# Side-chain changes in a minibinder against a RapZ C-terminal domain-containing protein

The starting design was a 74-residue minibinder that laid two helices against its target, a bacterial RapZ C-terminal domain-containing protein.

Target sequence: MQKLTLISFGFKYGIPNANYYFDVSFAKNPARESRWSLFDQPDNAMMDYVLSQPKVEDFINALLPMLDVIITLDDDARIALGCNAGRHRSAIIVEHVASKIRAKGIDVEVIHREWKK

Starting design: SISYQYYRNLQFILRFVRRNRRRISERKKRRIREAFRRVGRVFGRLTRDDPELQRALKRVIEAIIREAARPNNE

Folding the sequences together gives this model.
Amino acid sequence: MQKLTLISFGFKYGIPNANYYFDVSFAKNPARESRWSLFDQPDNAMMDYVLSQPKVEDFINALLPMLDVIITLDDDARIALGCNAGRHRSAIIVEHVASKIRAKGIDVEVIHREWKK
Amino acid sequence: SISYQYYRNLQFILRFVRRNRRRISERKKRRIREAFRRVGRVFGRLTRDDPELQRALKRVIEAIIREAARPNNE
């Protein structure tokens, strides 16, 4: 059975064990906006803030075809996306990418490492 | 660093394609070439301000495309 694991993490808390690593710290950090705090879970407005950034759009447009290749080459791939704290940018991008891959009928496990339990 | 992680990801894919070239169908090889041409364009834009990183990533991506262009037989 084909399986893909997407992990969000914070570099400040160490790098998790995975096959592939992507740094998404290039994205503007929503926690620097006054309307959000570091500990807020992403809402639709925060997701739009991150996902509408041109560099994030470019990154996702490169990542999705790369993942299609990885899935055909590895039946149990673990992909980790990191930003500094690992709470917003990496988590939002992981959720969006997971949604796109699931729409193709592929089973995806999502682990938000810096979210509790 | 960031550059080493991206470079290592691509090197891992390159090694896998080289090792498994004859087990990858010609249709999948065409998909690999198309995917990594897109990856190359996007990563080129993302690394515009770091020419050394940009050049290193481009080299590995081109190697992946080249390996996926080799036919499975003569």

Binder helix 1 ran along the target's Y20–D23 strand, where binder Y6 and N9 formed hydrogen bonds to the backbone. Helix 2 followed a helical stretch of the target, covering the nonpolar A62, P65, M66 and V69, and the binder's loop residue I24 rested on target L73. All structures and binding outcomes described here were predicted by computer, and none was measured.

## F12→Y

In binder helix 1, F12 lay against target Y20. Replacing it with tyrosine left predicted affinity essentially unchanged, and the starting design remained the running best. The new ring met the same neighbour, suggesting that its hydroxyl added little.

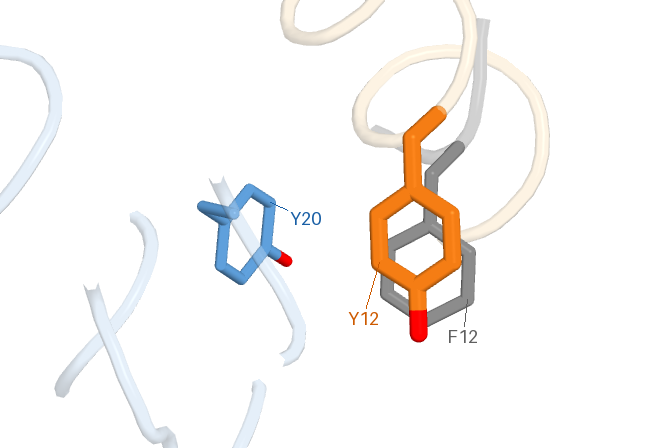
F12→Y beside target Y20, with the old side chain in gray, the new one in orange and the target's residues in blue. The close-ups each come from a single predicted structure, whose polar contacts are dashed; the text counts only contacts that most of the models share.

## F36→L

F36, in binder helix 2, contacted target M66 and V69. With leucine there, predicted affinity rose sharply, and this mutant became the running best. L36 retained only V69, but the binder shifted, giving up some contacts while its Y6 reached target A62 and hydrogen-bonded to the backbone of F59 and L63. Removing the bulky ring may have let the helices settle into a more favorable position.

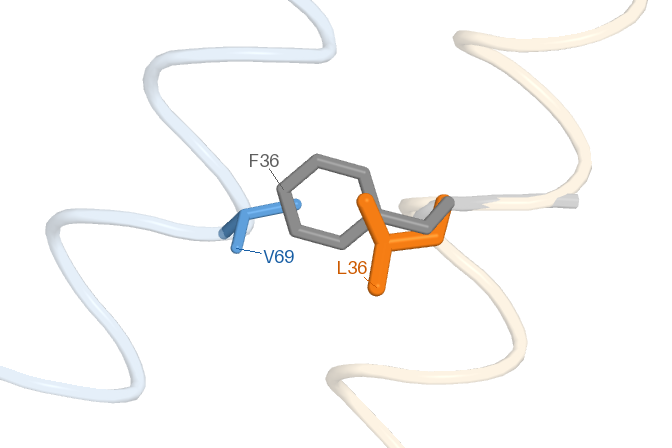
F36→L near target V69, with the old binder superimposed on the new pose.

## L36→M

The newly installed L36, which touched target V69, was changed to methionine. The modelled interaction got weaker, so leucine stayed. M36 only grazed target M66 and V69, and binder Y6 lost its contacts with A62 and L63. A flexible, unbranched chain probably supported the shifted pose less well.

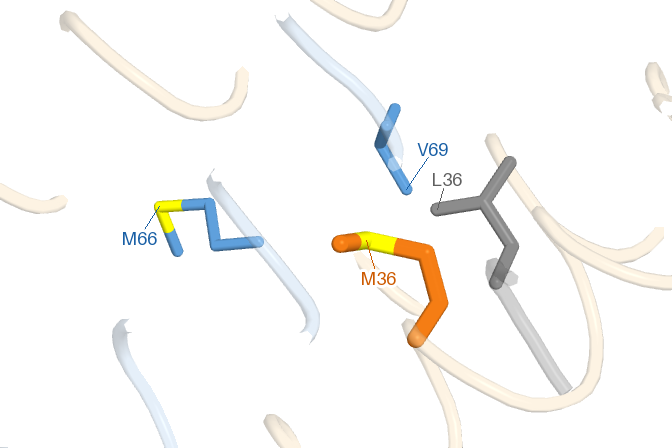
L36→M with target M66 and V69.

## F16→W

Tryptophan replaced F16, a helix 1 residue resting on target L73. The mutation was predicted to be harmless but offered no advantage, and it was not kept. W16 still met L73, whereas binder I24 no longer did, so the larger ring may simply have traded one contact for another.

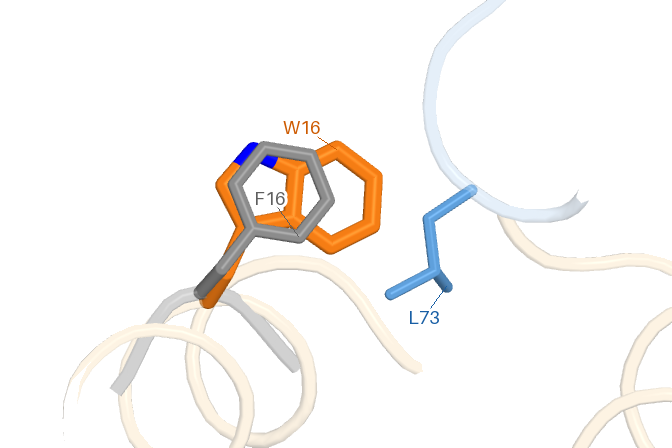
F16→W next to target L73.

## R38→A

R38 in helix 2, which formed a salt bridge with target D68, was cut back to alanine. Predicted affinity held steady, and the running best was unchanged. A38 merely brushed target P65. The salt bridge appeared dispensable, as charge pairs can be when water competes for both partners.

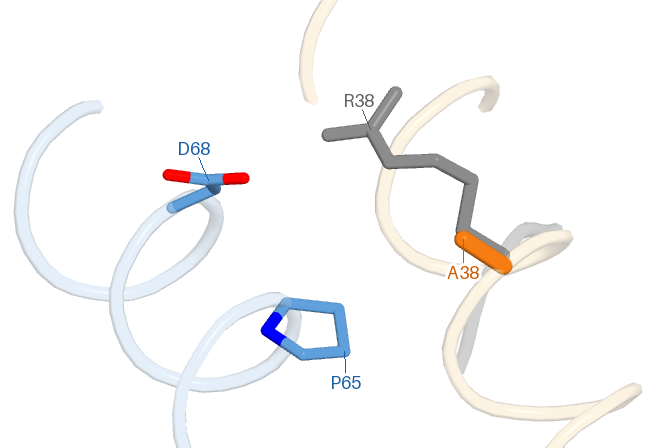
R38→A with target P65 and D68.

## I32→Q

I32 in helix 2 sat against target V69, T72 and L73. The glutamine mutant was predicted to bind worse. Q32 made a hydrogen bond to T72, but the nonpolar contacts disappeared, as did the packing of binder K28 against T72. The new bond apparently could not pay for placing an amide on a largely hydrophobic patch.

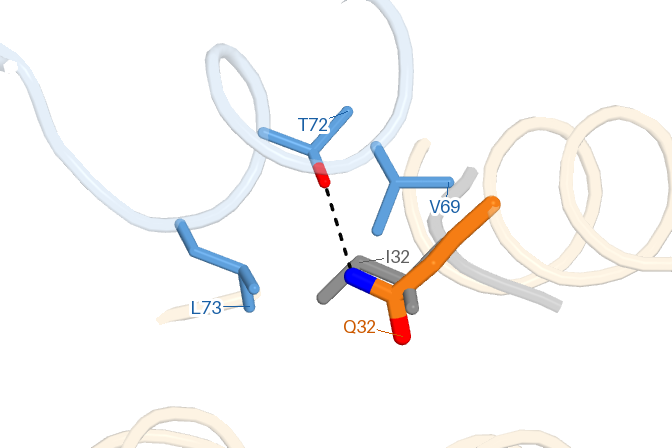
I32→Q among target V69, T72 and L73.

## A35→M

The small A35 in helix 2 only skimmed target P65, D68 and V69. Lengthening it to methionine left the modelled interaction about as strong, and alanine was retained. M35 made fuller contact with D68 and V69, but this extra packing brought no evident benefit.

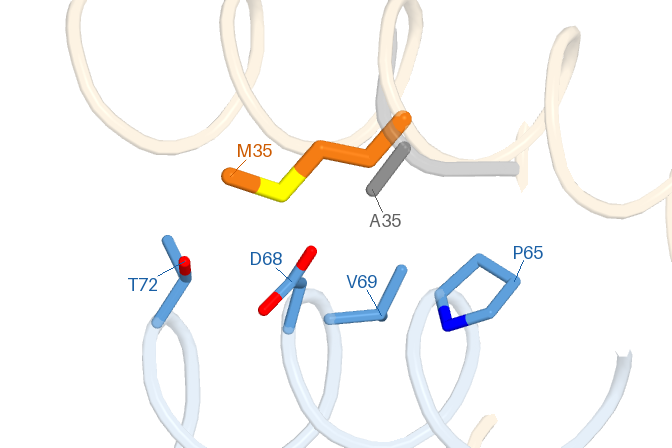
A35→M facing target P65, D68, V69 and T72.

## L36→P

Proline was substituted for L36, the helix 2 neighbour of target V69. Predicted affinity fell steeply. P36 still touched V69, and binder R31 gained a hydrogen bond to target T72, so the contacts did not explain the loss. The likelier cause lay in the backbone, since proline lacks the amide hydrogen needed for regular helical bonding.

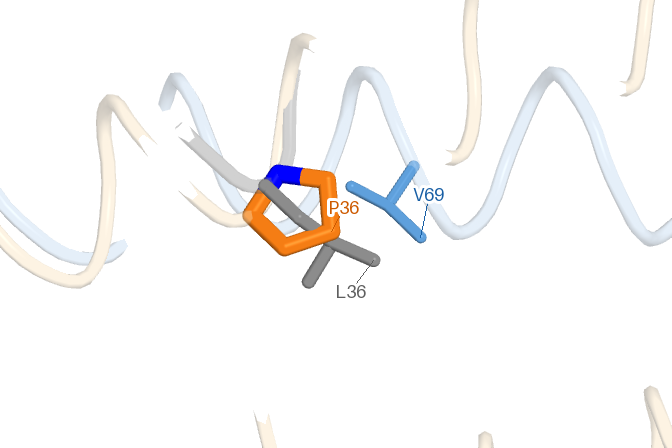
L36→P beside target V69.

## K28→L

K28 in helix 2 leaned on target T72 and formed a salt bridge with D75. A change to leucine was predicted to be harmful. L28 preserved the T72 contact but could not pair with D75, and binder I24 came away from target L73. The missing positive charge was a plausible cause.

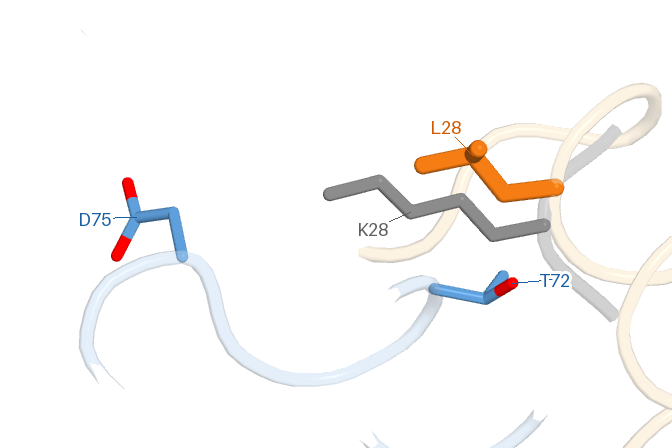
K28→L with target T72 and D75.

## I13→F

From helix 1, I13 reached target Y20, M66 and V69. Phenylalanine at this position weakened the modelled interaction. F13 kept Y20 and V69, lost M66, and added I70 and L73. Although it touched more residues, the rigid ring may have fitted awkwardly between the target's strand and helix.

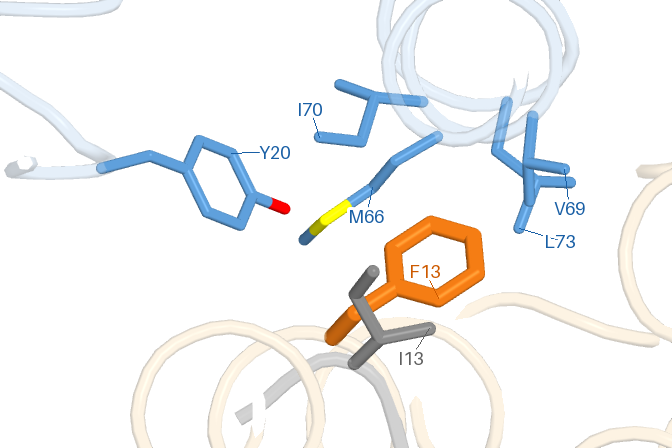
I13→F amid target Y20, M66, V69, I70 and L73.

## K28→Q

Binder K28, the partner of target T72 and D75, was exchanged for glutamine. This mutant was predicted to bind far worse than the running best. Q28 lay against T72 and hydrogen-bonded to its backbone, but the salt bridge was gone. A neutral hydrogen-bond donor seemed a poor substitute for the charge.

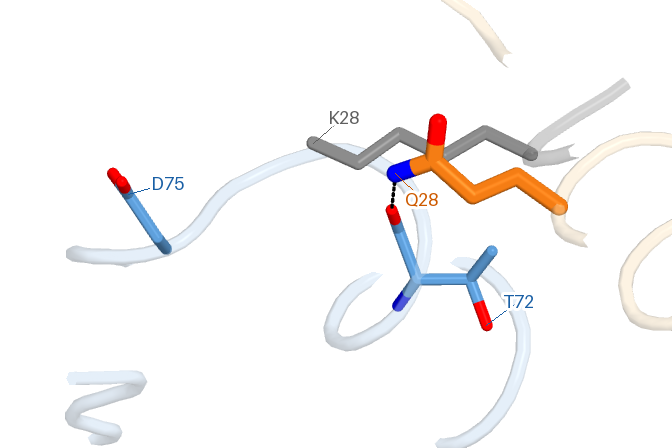
K28→Q near target T72 and D75.

## K28→N

Asparagine was placed at the same helix 2 site, where lysine had spanned target T72 and D75. Predicted affinity fell by a wide margin. N28 scarcely reached T72, and binder N9, I24 and L46 each lost a contact. All three replacements pointed to a need for the D75 salt bridge; leucine perhaps cost least because it mimicked the hydrocarbon part of lysine.

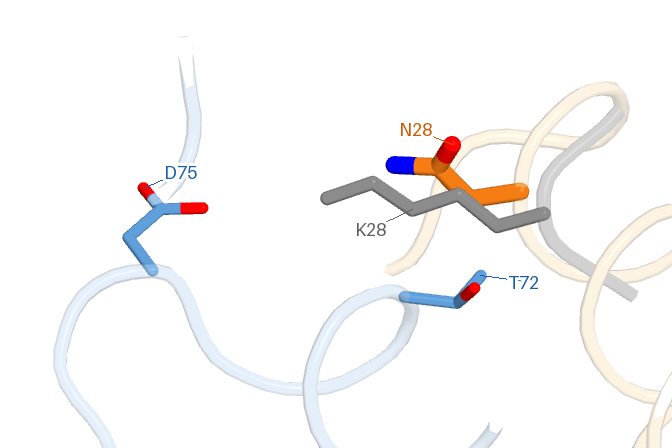
K28→N alongside target T72 and D75.

## I32→K

Lysine replaced binder I32 on the patch formed by target V69, T72 and L73. The modelled interaction got much weaker. K32 touched T72 and L73 but lost V69 and formed no salt bridge. An unpaired charge was probably even harder to accommodate here than glutamine's neutral amide.

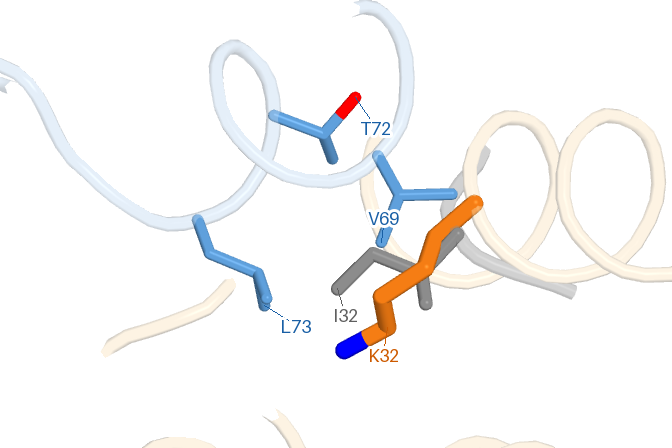
I32→K with target V69, T72 and L73.

## I13→V

Binder I13, in contact with target Y20, M66 and V69, was shortened by one carbon to valine. The mutant was predicted to bind about equally well and was not carried forward. V13 touched only Y20. Taken with the phenylalanine result, this suggested that the site tolerated a smaller side chain more readily than a larger one.

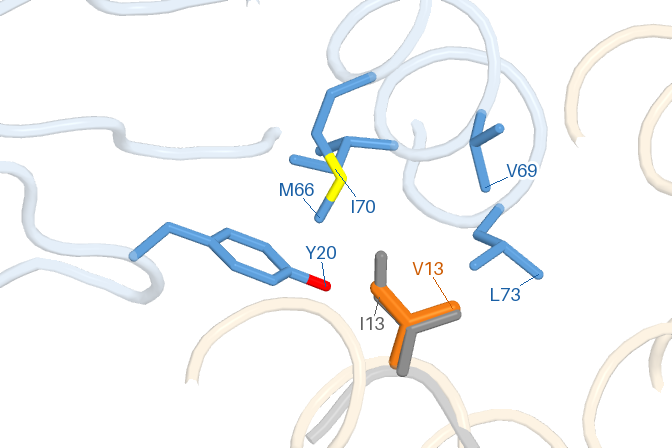
I13→V with target Y20, M66, V69, I70 and L73.

## Y6→V

Y6 in helix 1 nestled among target F22, F59, A62, L63 and M66, with hydrogen bonds to the backbone of F59 and L63. On mutation to valine, predicted affinity fell. V6 contacted M66 alone, presumably because it lacked both the reach of the ring and its hydroxyl.

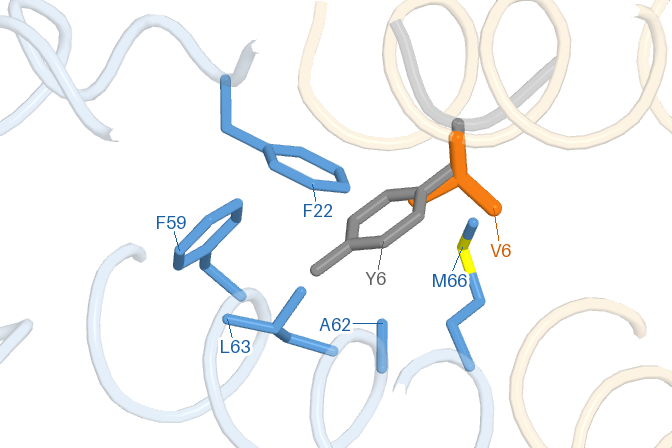
Y6→V among target F22, F59, A62, L63 and M66.

## L36→V

Binder L36, lying against target V69, was changed to valine. The mutation was predicted to be harmful. V36 maintained that contact, but binder V17 and I24 lost target L73 while I13 gained it. Valine's shorter reach and lower helix propensity may have altered how the helices sat. Of the residues tried here, leucine appeared to fit most closely.

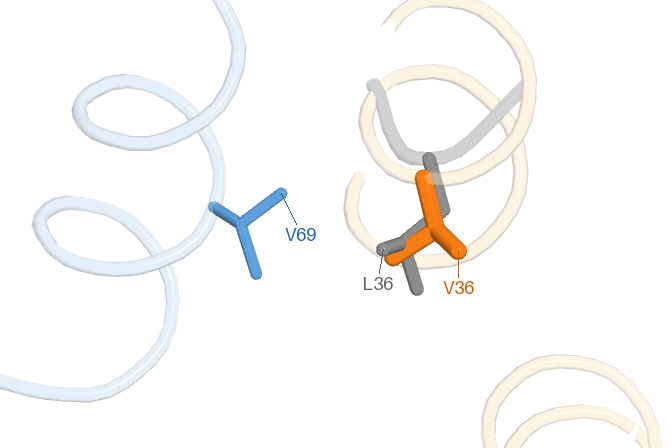
L36→V next to target V69.

## I32→A

Binder I32, which covered target V69, T72 and L73, was trimmed to alanine. The modelled interaction got stronger, making F36→L + I32→A the running best. A32 still touched T72 and L73, while binder F12, I13 and F16 gained target N19, I70 and D74, respectively. Binder Y6 lost its backbone hydrogen bonds and its contact with F22. A methyl group may have allowed a closer fit without the polarity of glutamine or lysine.

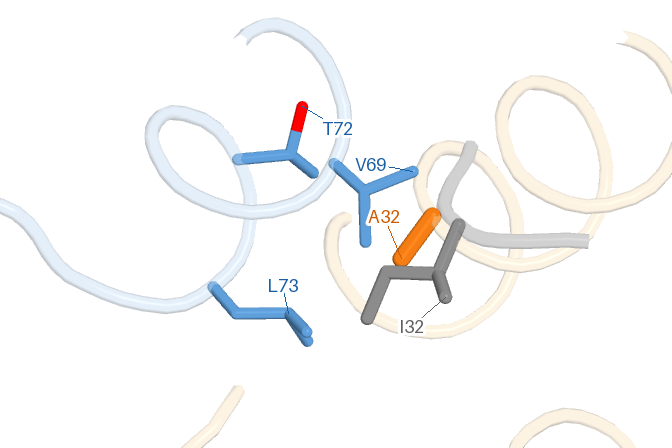
I32→A facing target V69, T72 and L73.

## F12→V

In the new running best, F12 of helix 1 touched target N19 and Y20. Predicted affinity rose when valine took its place, and the mutation was kept. V12 contacted only Y20, and binder R38 lost its salt bridge to target D68. An aromatic ring thus seemed unnecessary here, although the contacts did not account for the gain.

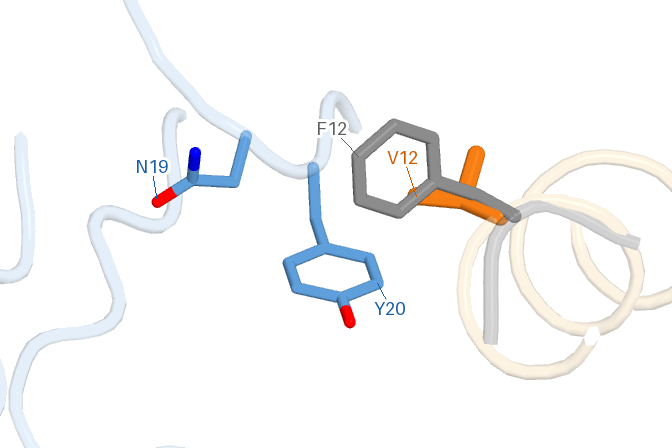
F12→V beside target N19 and Y20.

## N9→F

N9 in helix 1 hydrogen-bonded to the backbone of target Y21 and touched F22. With phenylalanine there, the design was predicted to bind worse, so asparagine stayed. F9 kept the F22 contact without the hydrogen bond, while binder Q5 and I13 lost target F22 and Y20, respectively. The strand's backbone probably favored a compact polar partner.

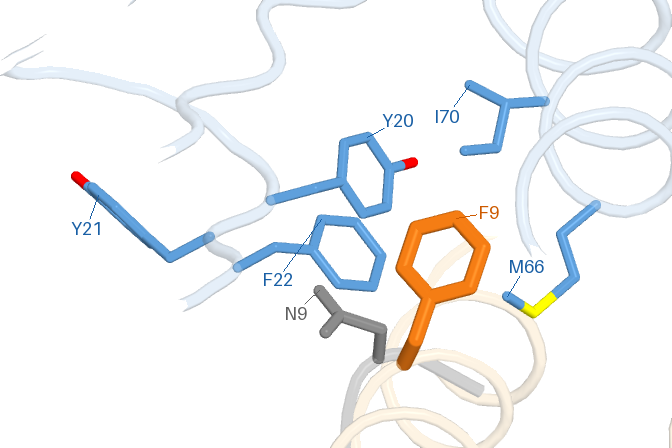
N9→F with target Y20, Y21, F22, M66 and I70.

## F12→V + I32→A + F36→L

The best design overall carried these three mutations, each to a smaller nonpolar residue. It was predicted to bind far better than the starting design, and its interface was modelled with confidence.

Final design: SISYQYYRNLQVILRFVRRNRRRISERKKRRAREALRRVGRVFGRLTRDDPELQRALKRVIEAIIREAARPNNE

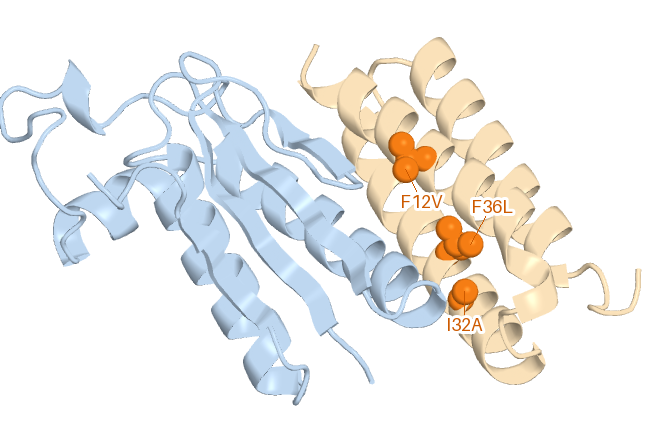
The whole final complex, with the target in pale blue, the binder in pale orange and the side chains of F12→V + I32→A + F36→L as orange spheres.

## What the target wanted from a binder

The predictions favored modestly sized nonpolar side chains over target Y20, V69, T72 and L73. On the binder, that meant leucine at 36, alanine at 32, valine at 12, and isoleucine or valine at 13. Tyrosine was preferred to valine at binder position 6, where it reached target F59, A62 and M66. Two polar contacts were also favored: binder N9 with the backbone of target Y21, and binder K28 with target D75.

The changes predicted to be harmful were a neutral residue at binder position 28, a long polar or charged one at 32, phenylalanine at 9 or 13, and every tested alternative to leucine at 36, especially proline and phenylalanine. Extra bulk at 16 or 35 brought nothing, and the R38 salt bridge was expendable. In these models, suitable shape and a well-placed charge mattered more than touching additional residues.